# Fitting a nanobody to the greasy, charge-rimmed face of a DUF4911 protein

Exposed hydrophobic side chains offer a binder something to cover, but charged neighbours complicate the job, because a charge stripped of water needs a new partner. A largely helical site on a DUF4911 domain-containing protein from Halanaerobiaceae posed this problem for a nanobody. All structures and binding effects described here were predicted by computer, not measured at the bench.

Target sequence: MPDTREVMIKVPRKEIVFIDMLFKAYEGLAMVTVDKKEEGLIILDVTEGTKDDVLGILKNLQEKIPLQIIK

Starting nanobody: QVQLQESGGGLVQPGGSLRLSCSASGSLSIINNLGWYRQALGKQRELVANIADDGDTHYIDSVKGRFTISRDNAKNMVYLQMNSLKPEDTAVYFCNAVRRDPRDRSTIPHYWGQGTQVTVSS

Co-folded model of the target and the binder:
């Protein structure tokens, strides 16, 4: 399947809950999972239909907070 | 379980002020962040402000300098002081609580109030 299901990002610890709350506003856009073993790691589960919207939000956030998109 | 109840919404003229309150009850020791969202008719819900248990706050740009979120841990209350209100602030405002999650990898549970209407019009 060429379907991409996860987008991974890393942010400062203080931004984790903010990122979660931001995506919670957009029902169905992404499911947010936090990995406590690696500080600042957030996993965004997306569909092919929502992936571009999620990446767009992330690119805008990169202009305002330290945010790394991990491949 | 955590239950949230909003109050303080109403009709106000442009430039006016309102203070929203959210009463939280239940297992409050499991709450990490509290926040306010809003949803205008026909629009996507948006995060307005949040406050962490250590007092750190976040606001969307359109409300910065006009809105202030605060919490009273002794009373299990969160507030949104809204000053210099504009017609575009008209929306249903929802209180939200974010649960602490002790697990290694997980989604973060949220609890929601039923919402309170704020209408800013002349």
């Amino acid at each position: 399947m060429p379907d991409t299901r996860e987008v991974m990002i890393k942010v400062p610890r203080k931004e984790i809950v903010f990122i979660d709350m931001l995506f919670k506003a957009y029902e169905g856009l992404a499911m947010v999972t936090v990995d406590k073993k690696e500080e600042g790691l957030i996993i965004l589960d997306v569909t092919e239909g929502t992936k571009d919207d999620v990446l767009g939000i992330l690119k805008n956030l990169q202009e305002k907070i330290p945010l790394q998109i991990i491949k | 379980q955590v239950q949230l109840q909003e109050s303080g919404g109403g009709l106000v003229q442009p430039g006016g002020s309102l203070r929203l309150s959210c009463s939280a009850s239940g297992s409050l020791s499991i709450i990490n962040n509290l926040g306010w969202y809003r949803q205008a008719l026909g629009k996507q819900r948006e995060l307005v402000a949040n406050i962490a248990d250590d007092g750190d706050t976040h606001y969307i740009d359109s409300v910065k300098g006009r809105f202030t979120i605060s919490r009273d841990n002794a009373k299990n209350m969160v507030y949104l002081q809204m000053n210099s209100l504009k017609p575009e602030d008209t929306a249903v405002y929802f209180c939200n609580a974010v649960r602490r999650d002790p697990r290694d990898r997980s989604t973060i549970p949220h609890y929601w109030g039923q919402g309170t209407q704020v209408t800013v019009s002349s």

Residues are numbered sequentially along each chain, not by an antibody scheme.

In the starting model, the nanobody's N33, Y37, L47, N50 and V98 covered a helical patch formed by the target's V17, F18 and M21. Around it, the binder's H58 hydrogen-bonded to target E15 and its H110 to target D20, while the long CDR3 loop ran past target V34 and K36. Each design below added one or two swaps to the best design so far.

## 1. N33M

For the N33M variant, the predicted binding affinity declined. The binder's N33, in CDR1, had rested against target V17. Methionine might seem a natural partner for valine, but the variant could not be placed on the target with confidence, so the cause remained unclear. The starting design stayed in front.

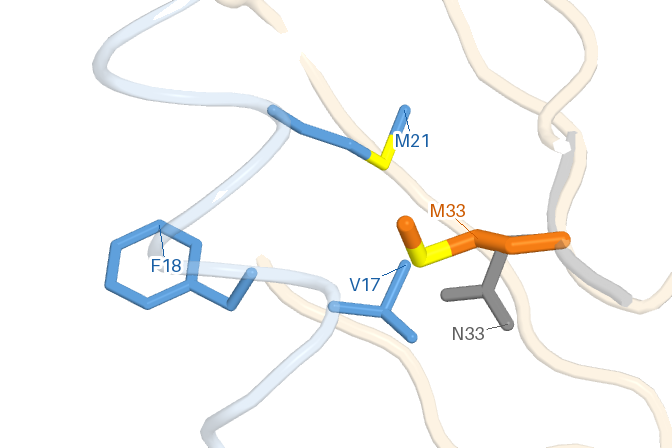
N33M laid onto the earlier pose near target V17, F18 and M21, with the old side chain gray, the new one orange and target residues blue. Each close-up shows one of several predicted models, with close polar atoms joined by dashes; the text follows the consensus of the predictions, so the two can differ.

## 2. V98L and I108M

Following V98L and I108M, the modelled complex was less stable. Both positions lie in CDR3, where V98 had touched target V17 and M21, and I108 had touched target D20 and V34. No reliable pose emerged. The swaps preserved hydrophobicity but removed branching next to the backbone, so shape may have mattered at one or both sites. Neither was kept.

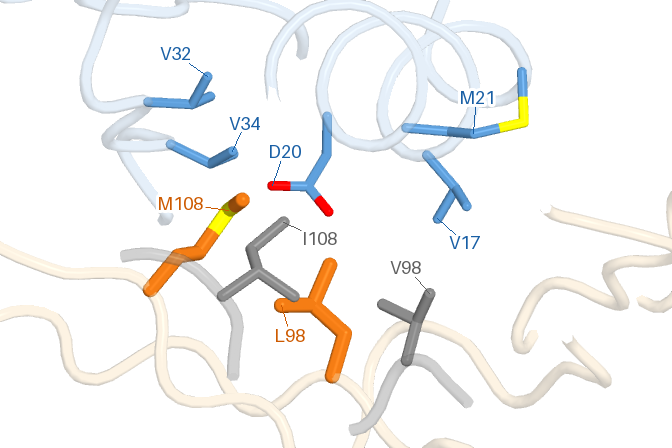
V98L and I108M with target V17, D20, M21 and V34.

## 3. N32I and D101R

The computed call for N32I with D101R was that binding stayed about flat. In CDR1, isoleucine only grazed target V17, as asparagine had. In CDR3, D101 had made a backbone hydrogen bond to target K36, whereas arginine lay against target V34 and K36. The binder's N33 also reached target M21. Gains and losses may have cancelled, and the starting design remained the best so far.

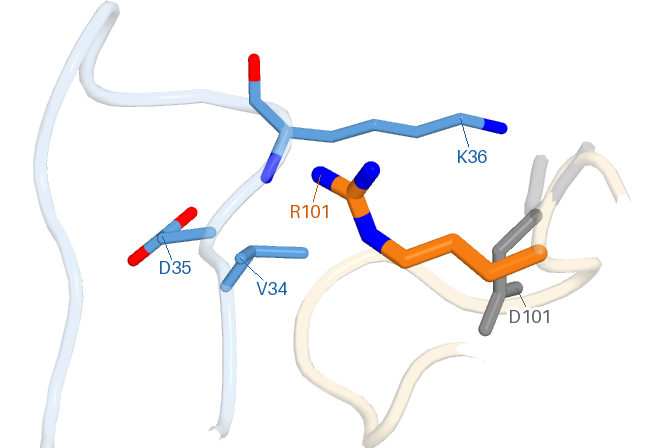
D101R with target V34, D35 and K36.

## 4. V98F and H110K

For the variant carrying V98F and H110K, the expected affinity fell. The binder's V98 had sat on target V17 and M21, and H110, in CDR3, had hydrogen-bonded to target D20 while leaning on M21 and K24. The variant had no dependable pose. Phenylalanine may have been too bulky, or lysine may have been repelled by target K24 despite the nearby aspartate. Both swaps were dropped.

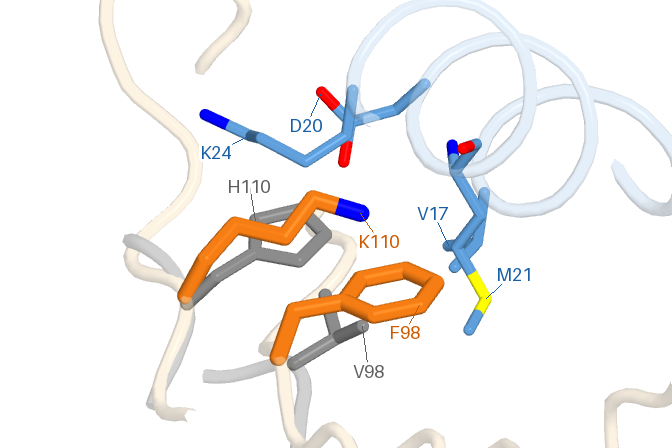
V98F and H110K laid onto the earlier pose near target V17, D20, M21 and K24.

## 5. S106G

Following S106G, the complex was predicted to be more stable. This CDR3 position hydrogen-bonded to the strand residue V34 of the target, backbone to backbone, both before and after the swap. Elsewhere, the binder's N33 gained contact with target M21 and Y37 with target K24, while R105 moved from target I43 to D35.

A backbone bond needs no side chain, and glycine permits backbone angles that serine disfavors, so the loop may have settled more comfortably. This became the best design so far.

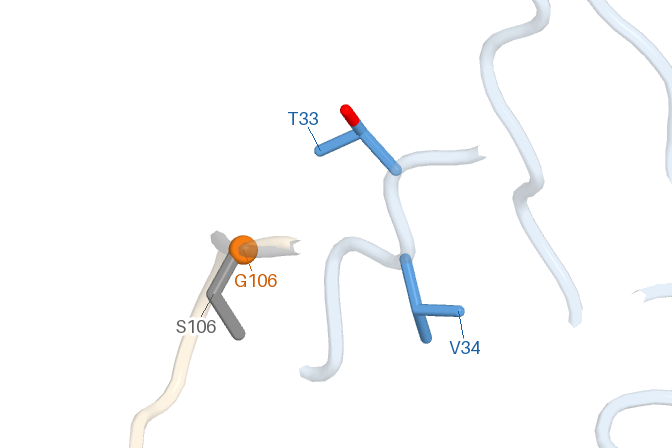
S106G with target T33 and V34.

## 6. N33I and H58I

With N33I and H58I, the prediction was that binding went sharply down. The binder's N33 had covered target V17 and M21, and H58, in CDR2, had hydrogen-bonded to target E15 and touched F18. No trustworthy pose was found. Isoleucine cannot offer a side-chain hydrogen bond to glutamate, a plausible cost, although the swap at 33 could also have contributed. The S106G design stood.

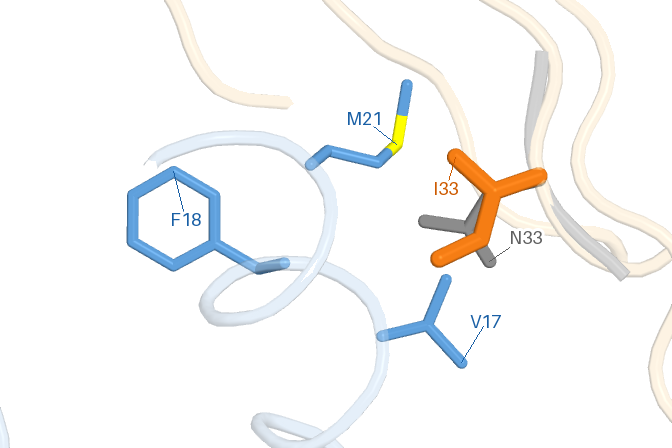
N33I laid onto the earlier pose near target V17, F18 and M21.

## 7. D104N and G106K

For the D104N and G106K variant, the modelled affinity declined. In CDR3, D104 had shared a backbone hydrogen bond with target K36 and touched K37, but asparagine merely brushed target V34 and K36. Lysine at 106 kept the backbone bond to V34. Removing a negative charge and adding a positive one near the target's lysines probably made the loop a poorer match. Neither swap went forward.

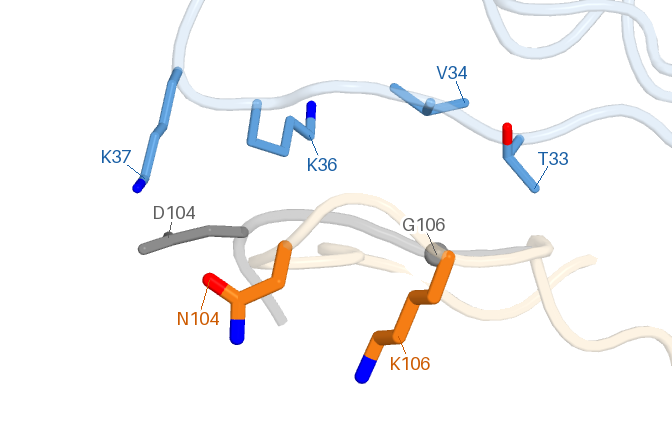
D104N and G106K with target T33, V34, K36 and K37.

## 8. N33G and V98F

Following N33G and V98F, the computed complex was far less stable. The binder's N33 and V98 had both lain against target V17 and M21, and the variant yielded no convincing pose. Removing one side chain while enlarging another may have spoiled the fit over this patch, though their effects could not be separated. The pair was discarded.

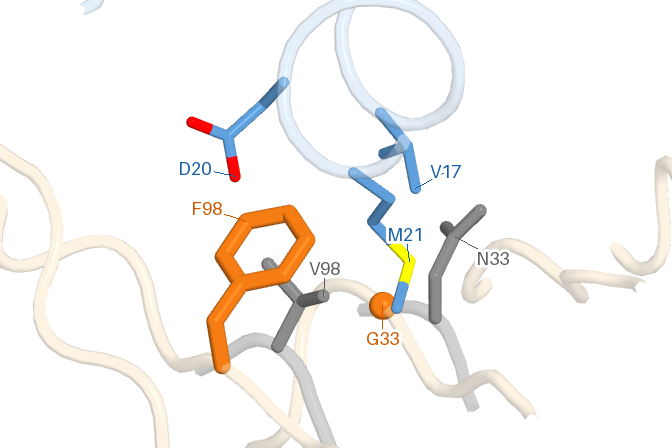
N33G and V98F with target V17, D20 and M21.

## 9. R103W and D104N

The call for R103W with D104N was that predicted binding went down. In CDR3, R103 had made a backbone hydrogen bond to target K36, while tryptophan found no lasting contact. N104 again lost the backbone bond to K36 and the contact with K37. Both designs containing D104N thus loosened this part of the loop, which suggested a role for the aspartate without isolating it. S106G alone remained the best so far.

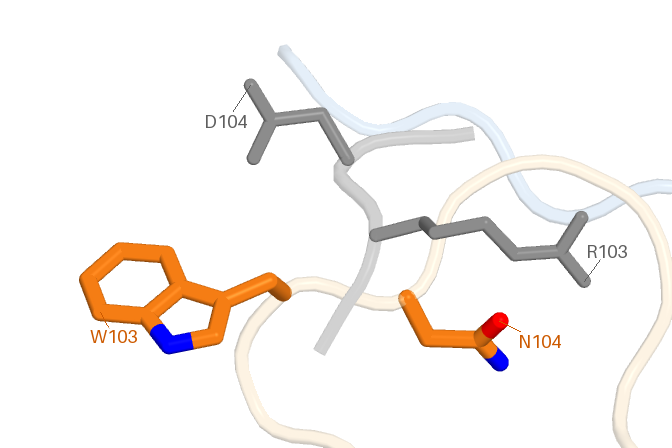
R103W and D104N, with the old binder laid onto the new pose and no target residue close enough to draw.

## 10. A52S and H58R

For the A52S and H58R variant, the predicted affinity improved. Both sit in CDR2. Position 52 had no consistent target contact as either residue. At 58, arginine turned histidine's hydrogen bond with target E15 into a salt bridge and still lay against F18.

Arginine suits such a boundary, since its hydrocarbon stem can cover a ring while its charged tip meets a carboxylate. That made H58R the likelier contributor, though it was not tested alone. Both swaps joined S106G in the best design so far.

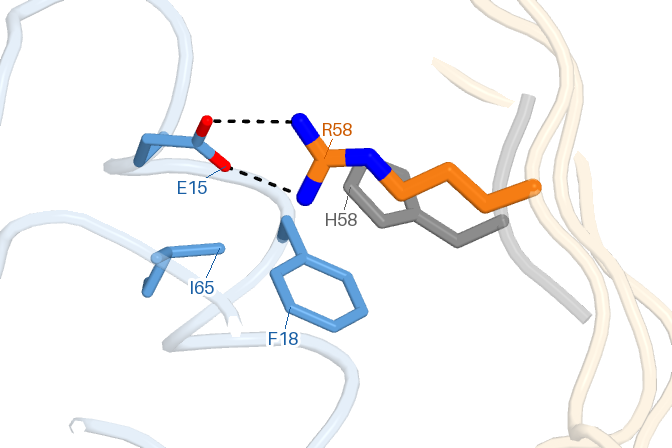
H58R with target E15, F18 and I65.

## 11. G35I

Following G35I, the modelled complex was less stable. Glycine at this CDR1 position had hardly reached target M21, and isoleucine pressed against it. However, the framework residue R45 lost its contact and backbone hydrogen bond with target A25. The added bulk may have shifted the binder, trading a local gain for a loss farther away. Glycine was retained.

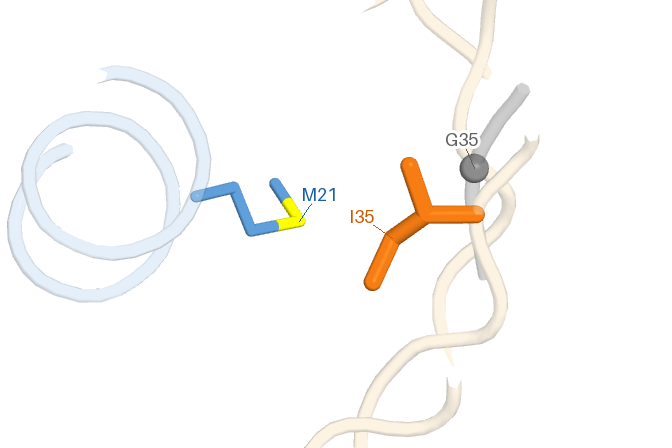
G35I with target M21.

## 12. N50I and R105L

With N50I and R105L, the computed verdict was that binding went down. In CDR2, isoleucine extended position 50's reach from target M21 to F18 as well. In CDR3, leucine gave up R105's salt bridge with target D35 and rested on K36. The binder's R45 also lost its hydrogen bond to the target A25 backbone. Extra hydrophobic contact apparently did not repay the polar losses, and neither swap was adopted.

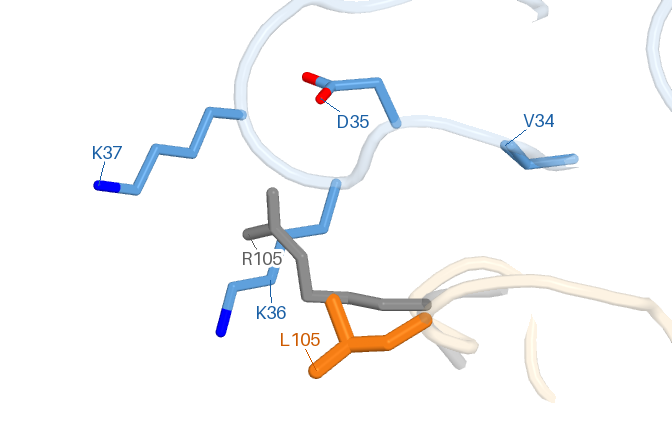
R105L with target V34, D35, K36 and K37.

## 13. N33I and I108Y

For the N33I and I108Y variant, the expected affinity dropped steeply. I33 kept the contacts with target V17 and M21, and Y108 added target I16 and V17 to D20 and V34. Across the interface, the binder's D61 gained a salt bridge with target K64. Yet binder Y37 left target K24, and binder Q44 and R45 lost their hydrogen bonds to the target A25 backbone. The larger ring may have tilted the framework away. The best design so far was unchanged.

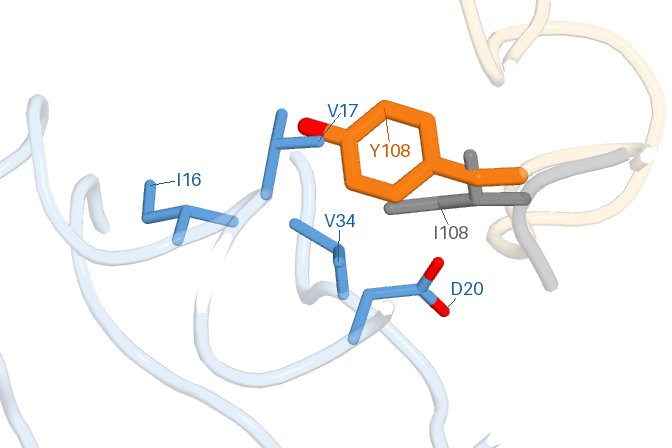
I108Y with target I16, V17, D20 and V34.

## 14. L34V and P109N

Following L34V and P109N, the complex was predicted to be more stable. The binder's position 34, in CDR1, only skimmed target M21 before and after, and 109, in CDR3, had no steady contact either way.

The changes appeared elsewhere. Binder N50 reached target F18, and R100 lay against target I16 and formed a salt bridge with E39. Meanwhile R45 lost its hold on target A25, and G106 its backbone bond to target V34. Replacing a rigid proline or trimming the leucine may have let the loops rearrange, but the contacts did not reveal which mattered. Both swaps were carried forward.

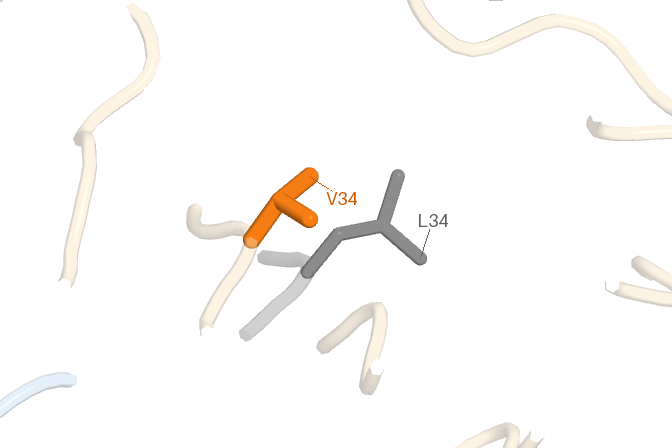
L34V, with no target residue close enough to draw.

## 15. N50Y and H110W

The call for N50Y with H110W was that modelled binding went far down. The binder's N50 had covered target F18 and M21, while H110 had bonded to target D20 and touched M21 and K24. The variant could not be positioned reliably. Large rings on either side of M21 may have overfilled the space, and both were left behind.

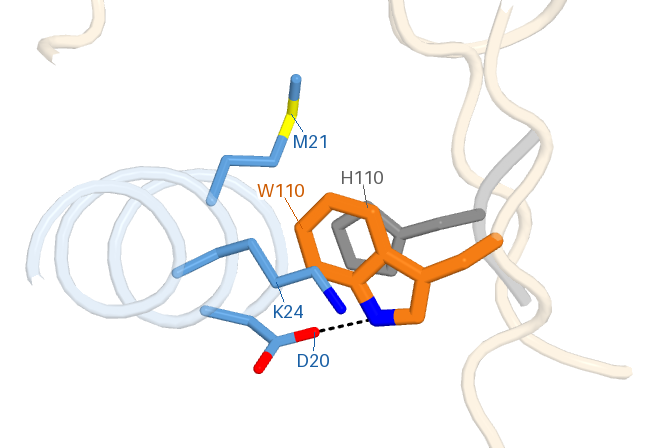
H110W laid out with target D20, M21 and K24.

## 16. R58Q and H110Y

For the R58Q and H110Y variant, the computed affinity declined. Glutamine stayed on target F18 but lost the salt bridge with E15. Tyrosine preserved histidine's contacts, including the bond to target D20, and added a hydrogen bond to the M21 backbone.

Elsewhere, binder Y37 lost its own bond to that backbone, R45 its bond to the target K24 backbone, and D104 its salt bridge with target K36. The binder's K64 also came close to the target's K64, a repulsive pairing. The result fitted a need for charge at 58, although tyrosine may have shared the cost. Neither swap was kept.

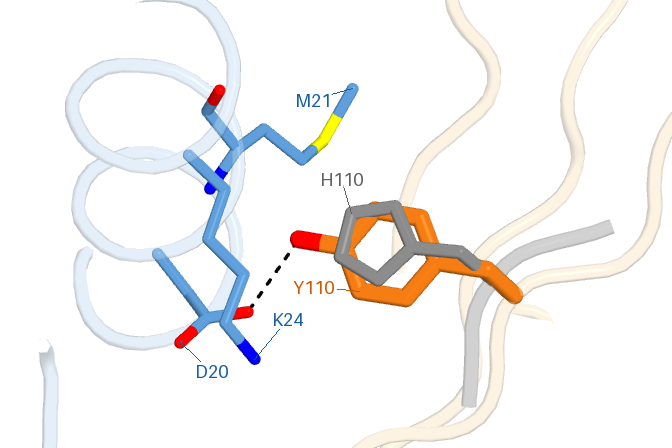
H110Y with target D20, M21 and K24.

## What the target wants from a binder

Design 14 was the best overall, carrying L34V, A52S, H58R, S106G and P109N. Its predicted binding was far better than the start's, with moderate confidence in the modelled interface.

Final nanobody: QVQLQESGGGLVQPGGSLRLSCSASGSLSIINNVGWYRQALGKQRELVANISDDGDTRYIDSVKGRFTISRDNAKNMVYLQMNSLKPEDTAVYFCNAVRRDPRDRGTINHYWGQGTQVTVSS

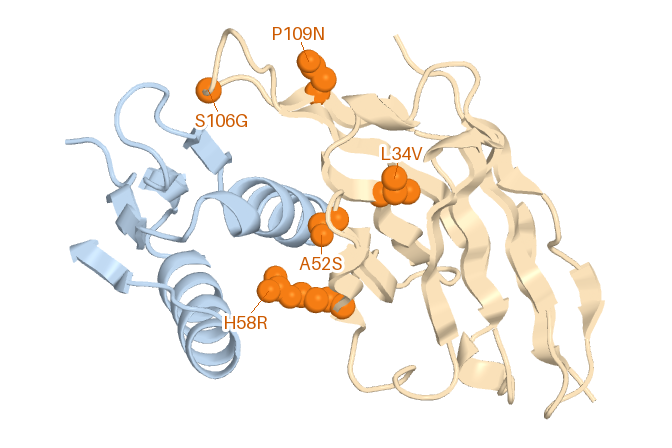
The whole final complex, with the target pale blue, the binder pale orange and side chains that differ from the start as orange spheres.

The predictions favored a close fit over target V17, F18 and M21, supplied by the binder's N33, L47, N50 and V98, with Y37 bonding to the M21 backbone and glycine leaving room at 35. Beside this patch, they favored isoleucine at 108 against target D20 and V34, and histidine at 110 bonding to D20.

At the rim, they favored complementary charges: binder R58 for target E15, R100 and R105 for E39, and D104 for K36. In CDR3, glycine at 106 was the only gain traced to a single swap, and asparagine at 109 arrived with valine at 34, so loop shape probably mattered too.

The predictions argued against adding bulk over the central patch, replacing N33, or neutralizing the rim's charged partners, although most of that evidence came from paired swaps. An extra local contact was often a poor bargain when the framework lost its hold elsewhere.